Substitutions in a minibinder against V-type ATP synthase subunit E

The target is V-type ATP synthase subunit E.

Target sequence: MTKLLTEATSALNTSDVIVYTNSKDKDVVQSAVSNMSGAELSSDLIDCMGGVKVTSKDGSMSFDNTIDARIELLKPLIRKDIAAQFNLGN

Starting binder sequence: HNAKELAANVSNKSIKKVVVAFLKFFEDYVEDKEKLMKVFKILEEYVIEVAKEYGASDETIKQVRNRFNEIWKKIKNASSFEEAIEFIEKLD

A model of the two together, with the target as the first chain:
Amino acid sequence: MTKLLTEATSALNTSDVIVYTNSKDKDVVQSAVSNMSGAELSSDLIDCMGGVKVTSKDGSMSFDNTIDARIELLKPLIRKDIAAQFNLGN
Amino acid sequence: HNAKELAANVSNKSIKKVVVAFLKFFEDYVEDKEKLMKVFKILEEYVIEVAKEYGASDETIKQVRNRFNEIWKKIKNASSFEEAIEFIEKLD
Repeated sequence: MTKLLTEATSALNTSDVIVYTNSKDKDVVQSAVSNMSGAELSSDLIDCMGGVKVTSKDGSMSFDNTIDARIELLKPLIRKDIAAQFNLGN
Repeated sequence: HNAKELAANVSNKSIKKVVVAFLKFFEDYVEDKEKLMKVFKILEEYVIEVAKEYGASDETIKQVRNRFNEIWKKIKNASSFEEAIEFIEKLD
């Protein structure tokens, strides 16, 4: 969890953030947030499989580090490798 | 930097690359098998979707599903990201 949070604060270039997660992961995320200066866990929940969404406290920027967002980022990175596996069968 | 170049010895190299990229993206979830399994299934379905776009036969798709099932059996028994990667590198 800490790695997901530090990726987000680095991407936003601030430690002053509000963190969002689902109800299942709330306690794990709270534990990680409590170790970070300037971060707080929102009581507002999001609908995700896991991970966190992070918003700067001034509301100007956000970083979606949810599982759902990571799946969509992974797809284009691997598509060429998948295509190569099956395109050779022509 | 940190490539695993030593993993390149298998004839079905592209499936290993896909699974290694998956494990790197979801490294934090290797110990959460419920979430990891859900995401692994989504990965399998995406690979099949792309394979169909390239004209893969029903038999080829069945082989892909069987391969992903074998890979999952290895990954679910791993205690760490490093152990999961080791299991994948040992695949035929």

All structures and binding outcomes here come from computation rather than experiment.

The first design changes the binder's E to Y at position 53 and Y to F at position 54. In this variant, predicted binding is far weaker than in the starting sequence, the initial baseline. Originally, E53 in the binder's third helix forms a salt bridge with target R79, and Y54 rests against target A83 and N87. The variant cannot be placed reliably on the target, so the lost charge is only a possible cause.

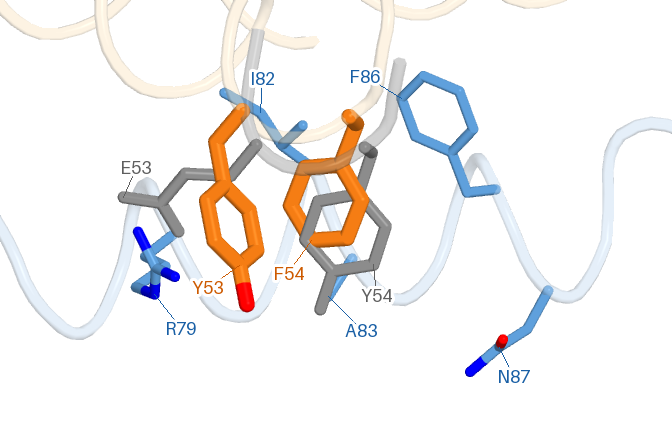
Substitutions E to Y at 53 and Y to F at 54 near target R79, A83 and N87, with old side chains gray, new ones orange and target residues blue. Here and below, any dashes link polar atoms that lie close in one sampled model; the text goes by what most predictions agree on, which may be fewer bonds.

With K to L at position 17, the binder is expected to bind less tightly. K17, in the second helix, lies against target D81, and leucine removes a positive charge beside that acid. The variant's placement is again uncertain, which leaves this explanation tentative.

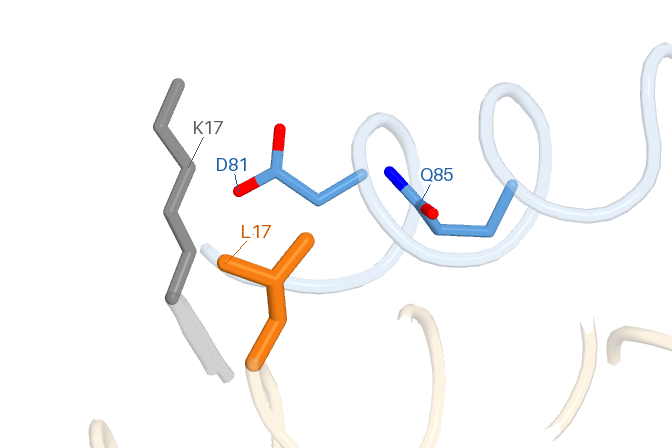
Substitution K to L at 17, near target D81 and Q85.

Combining A to N at position 21 with A to L at position 51 is a predicted gain for binding. A21 only grazes target L74 and I78, whereas N21 hydrogen-bonds to target D81. L51 keeps the alanine's contact with target F86 while offering more hydrophobic surface, and binder S14 and I15 now reach that ring too. Either substitution could be responsible, and both enter the baseline.

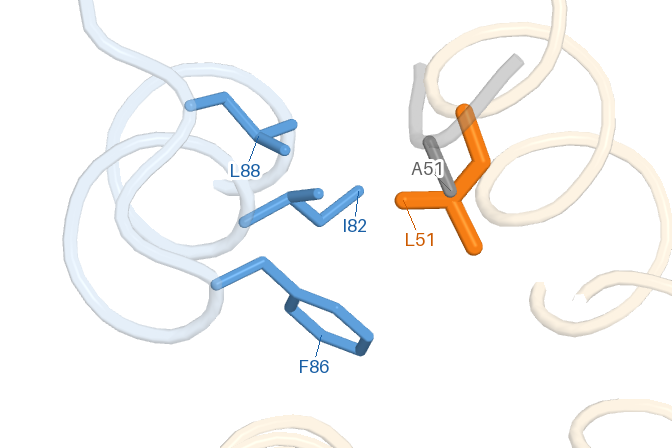
Substitution A to L at 51, near target I82, F86 and L88.

According to the structural model, V to M at position 10 with F to M at position 22 leaves binding essentially unaffected. V10, in a loop, has no stable contact, and M10 only brushes target I82 and Q85. Position 22 trades target I78 for L74, apparently one hydrophobic contact for another. The baseline stands.

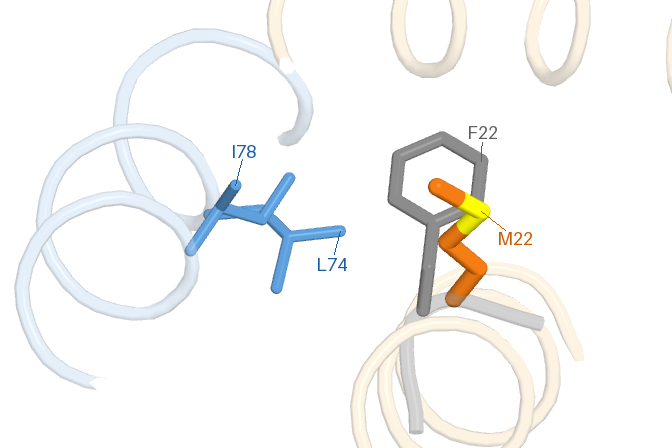
Substitution F to M at 22, near target L74 and I78.

In the variant with L to I at position 51, predicted binding is about as strong as in the baseline. Both isomers sit against target F86, which suggests that the branching of the side chain matters little here. L51 is retained.

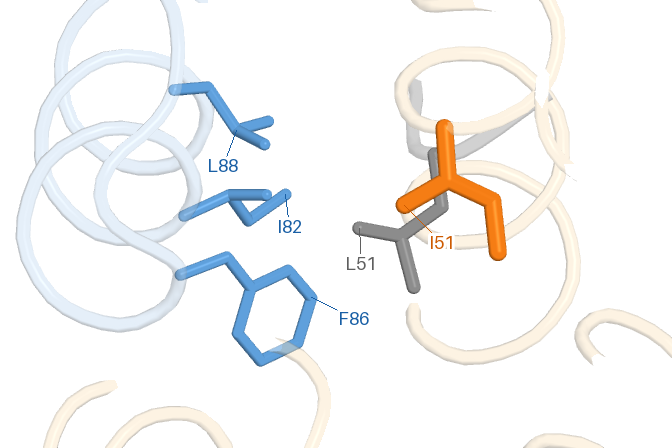
Substitution L to I at 51, near target I82, F86 and L88.

With N to D at position 21 and F to L at position 26, the binder is expected to bind about as tightly. D21 gives up the hydrogen bond to target D81 and puts a like charge beside it, yet the pair shows no net penalty. L26, in the second helix, preserves the phenylalanine's contacts with target R70, I71 and L74. Neither is carried forward.

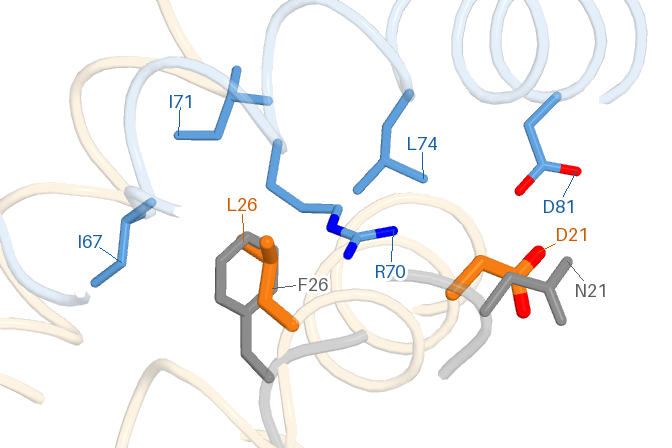
Substitutions N to D at 21 and F to L at 26, near target R70, I71, L74 and D81.

Pairing F to A at position 26 with E to I at position 53 is a predicted loss for binding. Alanine is too short to maintain the contacts with target R70, I71 and L74, and I53 merely skims target R79 where E53 forms a salt bridge. Both hydrophobic packing and charge pairing are lost, and their shares cannot be separated.

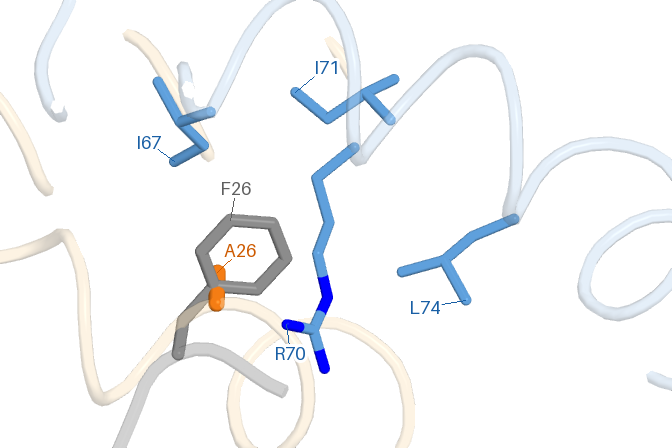
Substitution F to A at 26, near target I67, R70, I71 and L74.

According to the model, V to R at position 18 with V to F at position 50 greatly decreases binding. R18 exchanges the valine's contact with target Q85 for a salt bridge to target D81, and F50 touches target R79 and I82 as V50 does. However, binder S14 loses target Q85 and F86, and binder I15 also loses F86. The bulkier side chains may be pushing this part of the second helix away.

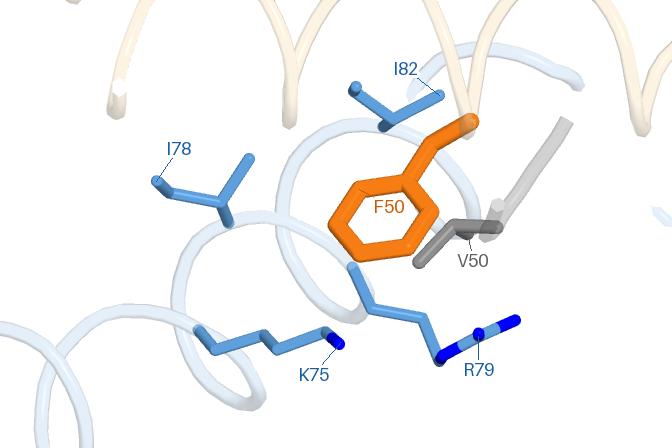
Substitution V to F at 50, near target K75, I78, R79 and I82.

In the variant with V to I at position 18 and F to L at position 26, modelled binding is about equal to the baseline's. I18 extends the valine's contact with target Q85 to I82 and F86, while L26 again covers target R70, I71 and L74. The added hydrophobic contact brings no net benefit, and the baseline is kept.

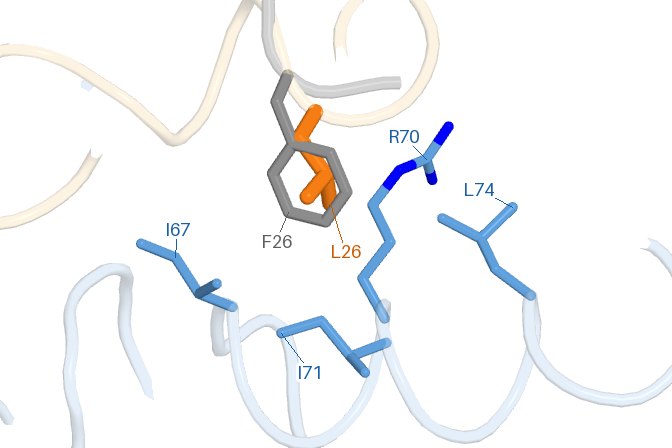
Substitution F to L at 26, near target I67, R70, I71 and L74.

With F to L at position 26 alone, the binder is expected to bind just about as tightly. Leucine holds target R70 and I71, although it no longer reaches L74. The position therefore appears to accept a sizeable hydrophobic side chain without requiring a ring. F26 stays.

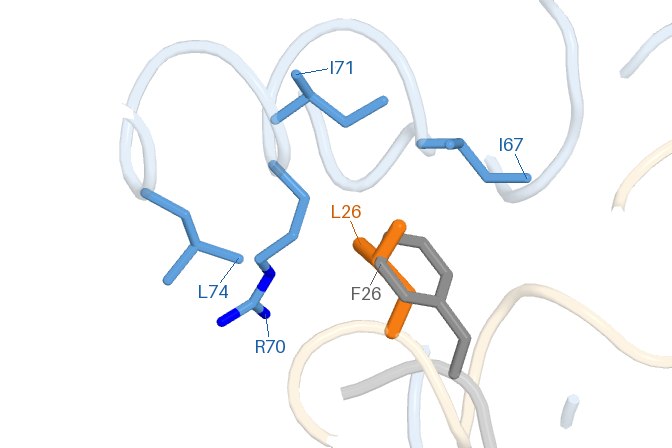
Substitution F to L at 26, with target I67, R70, I71 and L74.

Changing Y to W at position 46 and Y to H at position 54 makes little predicted difference to binding. Y46, in the third helix, hydrogen-bonds to the backbone of target K75 and lies against K75, I78 and R79. W46 gives up that bond and R79 but reaches target I71, which may compensate. H54 keeps the tyrosine's current contact with target L88. Neither is adopted.

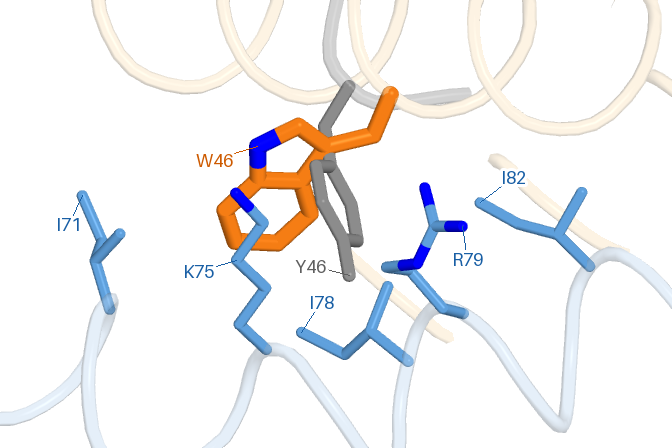
Substitution Y to W at 46, near target I71, K75, I78 and R79.

According to the structural model, Y to M at position 29 increases binding. Y29, in the loop after the second helix, touches target I67 and hydrogen-bonds to the backbone of target G51. M29 forgoes that bond but nestles against target L4, T66, I67 and R70, and binder D28 gains a salt bridge with R70. A flexible hydrophobic chain probably fits this site better than a rigid ring. M29 joins the baseline.

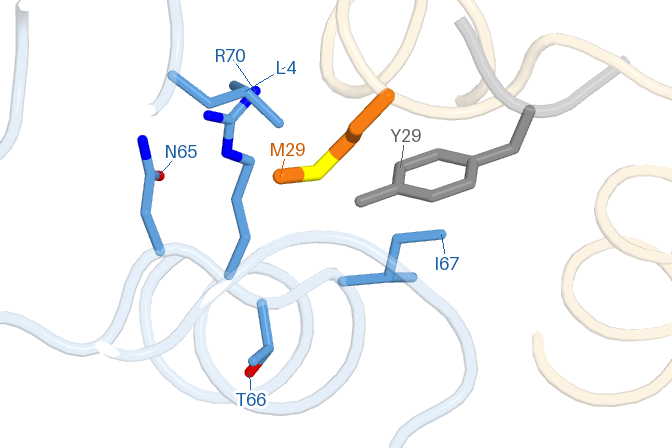
Substitution Y to M at 29, with the old binder laid onto the new pose, near target L4, T66, I67 and R70.

In the variant with F to Q at position 26 and Y to F at position 46, predicted binding is weaker than in the baseline. F26 now spans target I67, R70 and I71, of which the polar Q26 keeps only I71. F46 shifts from target R79 and I82 toward I71 and lacks the hydroxyl that bonds to the K75 backbone. Since the tryptophan design loses that bond without net cost, position 26 is the likelier cause, though it is not isolated.

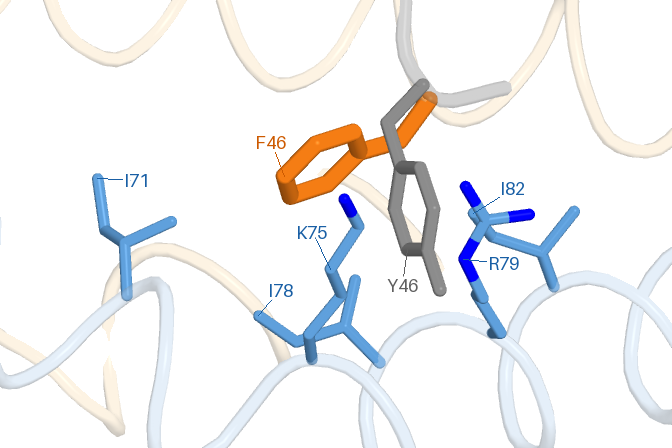
Substitution Y to F at 46, near target I71, K75, I78, R79 and I82.

With I to Y at position 42 and Y to D at position 46, the binder is expected to bind more tightly. Y42, in the third helix, keeps the isoleucine's contact with target I71 and leaves target M49. D46 abandons the tyrosine's hydrogen bond and its packing on target K75, I78 and I82, and instead forms a salt bridge with target R79. An acid beside that arginine and a ring over I71 may work together. Both pass into the baseline.

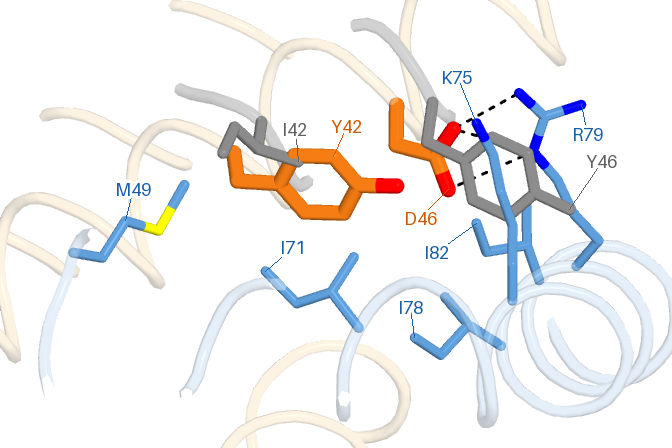
Substitutions I to Y at 42 and Y to D at 46, near target M49, I71, K75 and R79.

Replacing K with M at position 38 and D with Q at position 92 is a predicted loss for binding. Lysine and methionine at 38 both rest on target M49, and the C-terminal residue 92 has no lasting contact in either form. These contacts do not explain the decline.

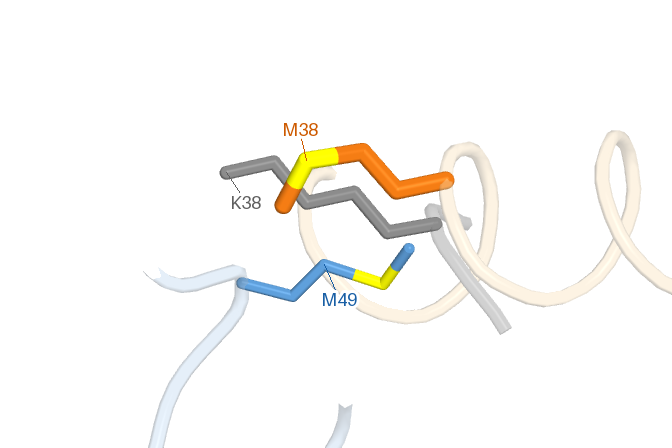
Substitution K to M at 38, beside target M49.

According to the model, K to F at position 35 with K to Y at position 38 sharply decreases binding. K35, early in the third helix, forms a salt bridge with target D25 and touches target G50 and I67, while F35 retains only I67. Y38 stays on target M49. Farther away, binder V10 and I15 lose target F86. The missing salt bridge plausibly contributes, although the two substitutions cannot be separated.

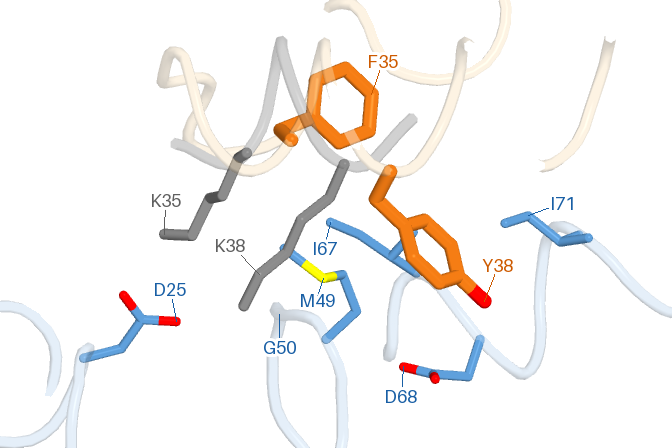
Substitutions K to F at 35 and K to Y at 38, near target D25, M49, G50 and I67.

In the variant with Y to H at position 42 and E to D at position 53, modelled binding is weaker than in the baseline. H42 keeps target I71 and adds M49, and D53 preserves the salt bridge with target R79. The direct contacts thus offer little explanation, but binder F25 loses target I78 and binder D46 no longer packs against R79, suggesting a shift in how the helices sit.

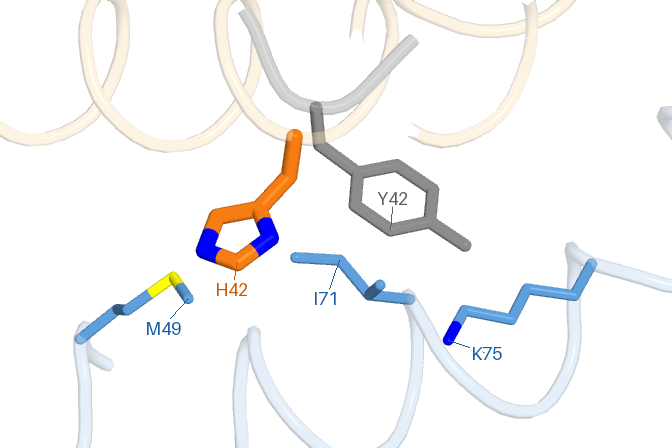
Substitution Y to H at 42, near target M49, I71 and K75.

With Y to T at position 42 alone, the binder is expected to bind less tightly. Threonine still touches target I71, but binder F25 and D46 lose the same packing as in the histidine design. Tyrosine itself therefore matters in this baseline, perhaps because its larger side chain supports the neighboring contacts.

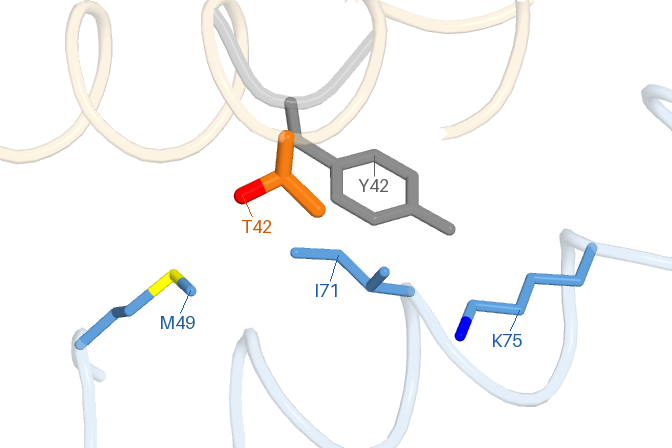
Substitution Y to T at 42, near target M49, I71 and K75.

Changing K to A at position 35 is a predicted loss for binding. A35 forms no salt bridge with target D25 and only grazes target K24, M49 and I67. Together with the phenylalanine design, this suggests that the site favors lysine's combination of a long chain and a positive tip.

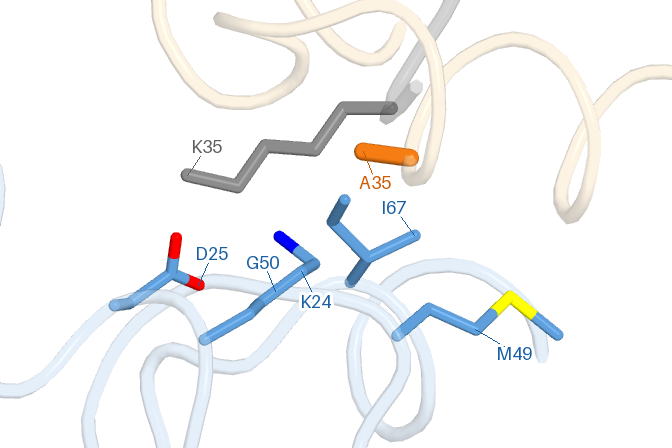
Substitution K to A at 35, near target K24, D25, M49, G50 and I67.

The best design overall carries A to N at 21, Y to M at 29, I to Y at 42, Y to D at 46 and A to L at 51. It is predicted to bind far more strongly than the starting sequence, and its interface is modelled with confidence.

Final binder sequence: HNAKELAANVSNKSIKKVVVNFLKFFEDMVEDKEKLMKVFKYLEEDVIEVLKEYGASDETIKQVRNRFNEIWKKIKNASSFEEAIEFIEKLD

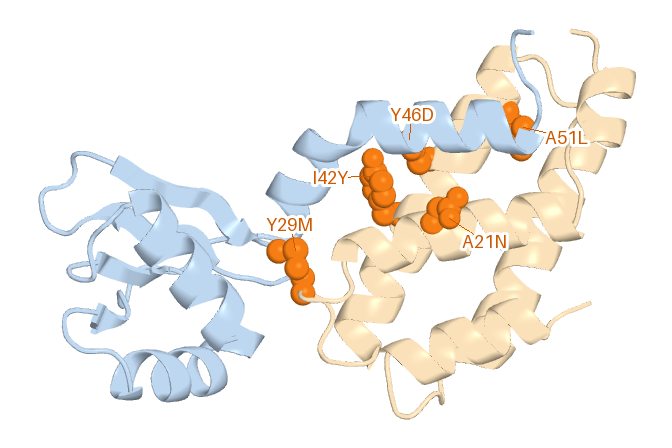
The final complex, with the target pale blue, the binder pale orange and side chains that differ from the start as orange spheres.

The predictions favor a binder that covers the target's hydrophobic helical surface, from I67 and I71 through L74 and I78 to I82 and F86. On the binder, this means phenylalanine or leucine at 26, methionine rather than tyrosine at 29, and tyrosine rather than threonine at 42. F22 and F25 cover the middle of this surface, while aliphatic side chains at 18, 47, 50 and 51 meet the target's I82 and F86.

Around this core, the predictions favor complementary polar groups. Binder K35 pairs with target D25, and binder D46, E49 and E53 surround target R79. Binder N21 hydrogen-bonds to target D81, although a design with aspartate there fares about as well. The models disfavor removing the lysine at binder position 17 or 35. On the less certain evidence of paired substitutions, they also disfavor a small or polar residue at 26, replacing E53 or K38, and placing bulky side chains at both 18 and 50.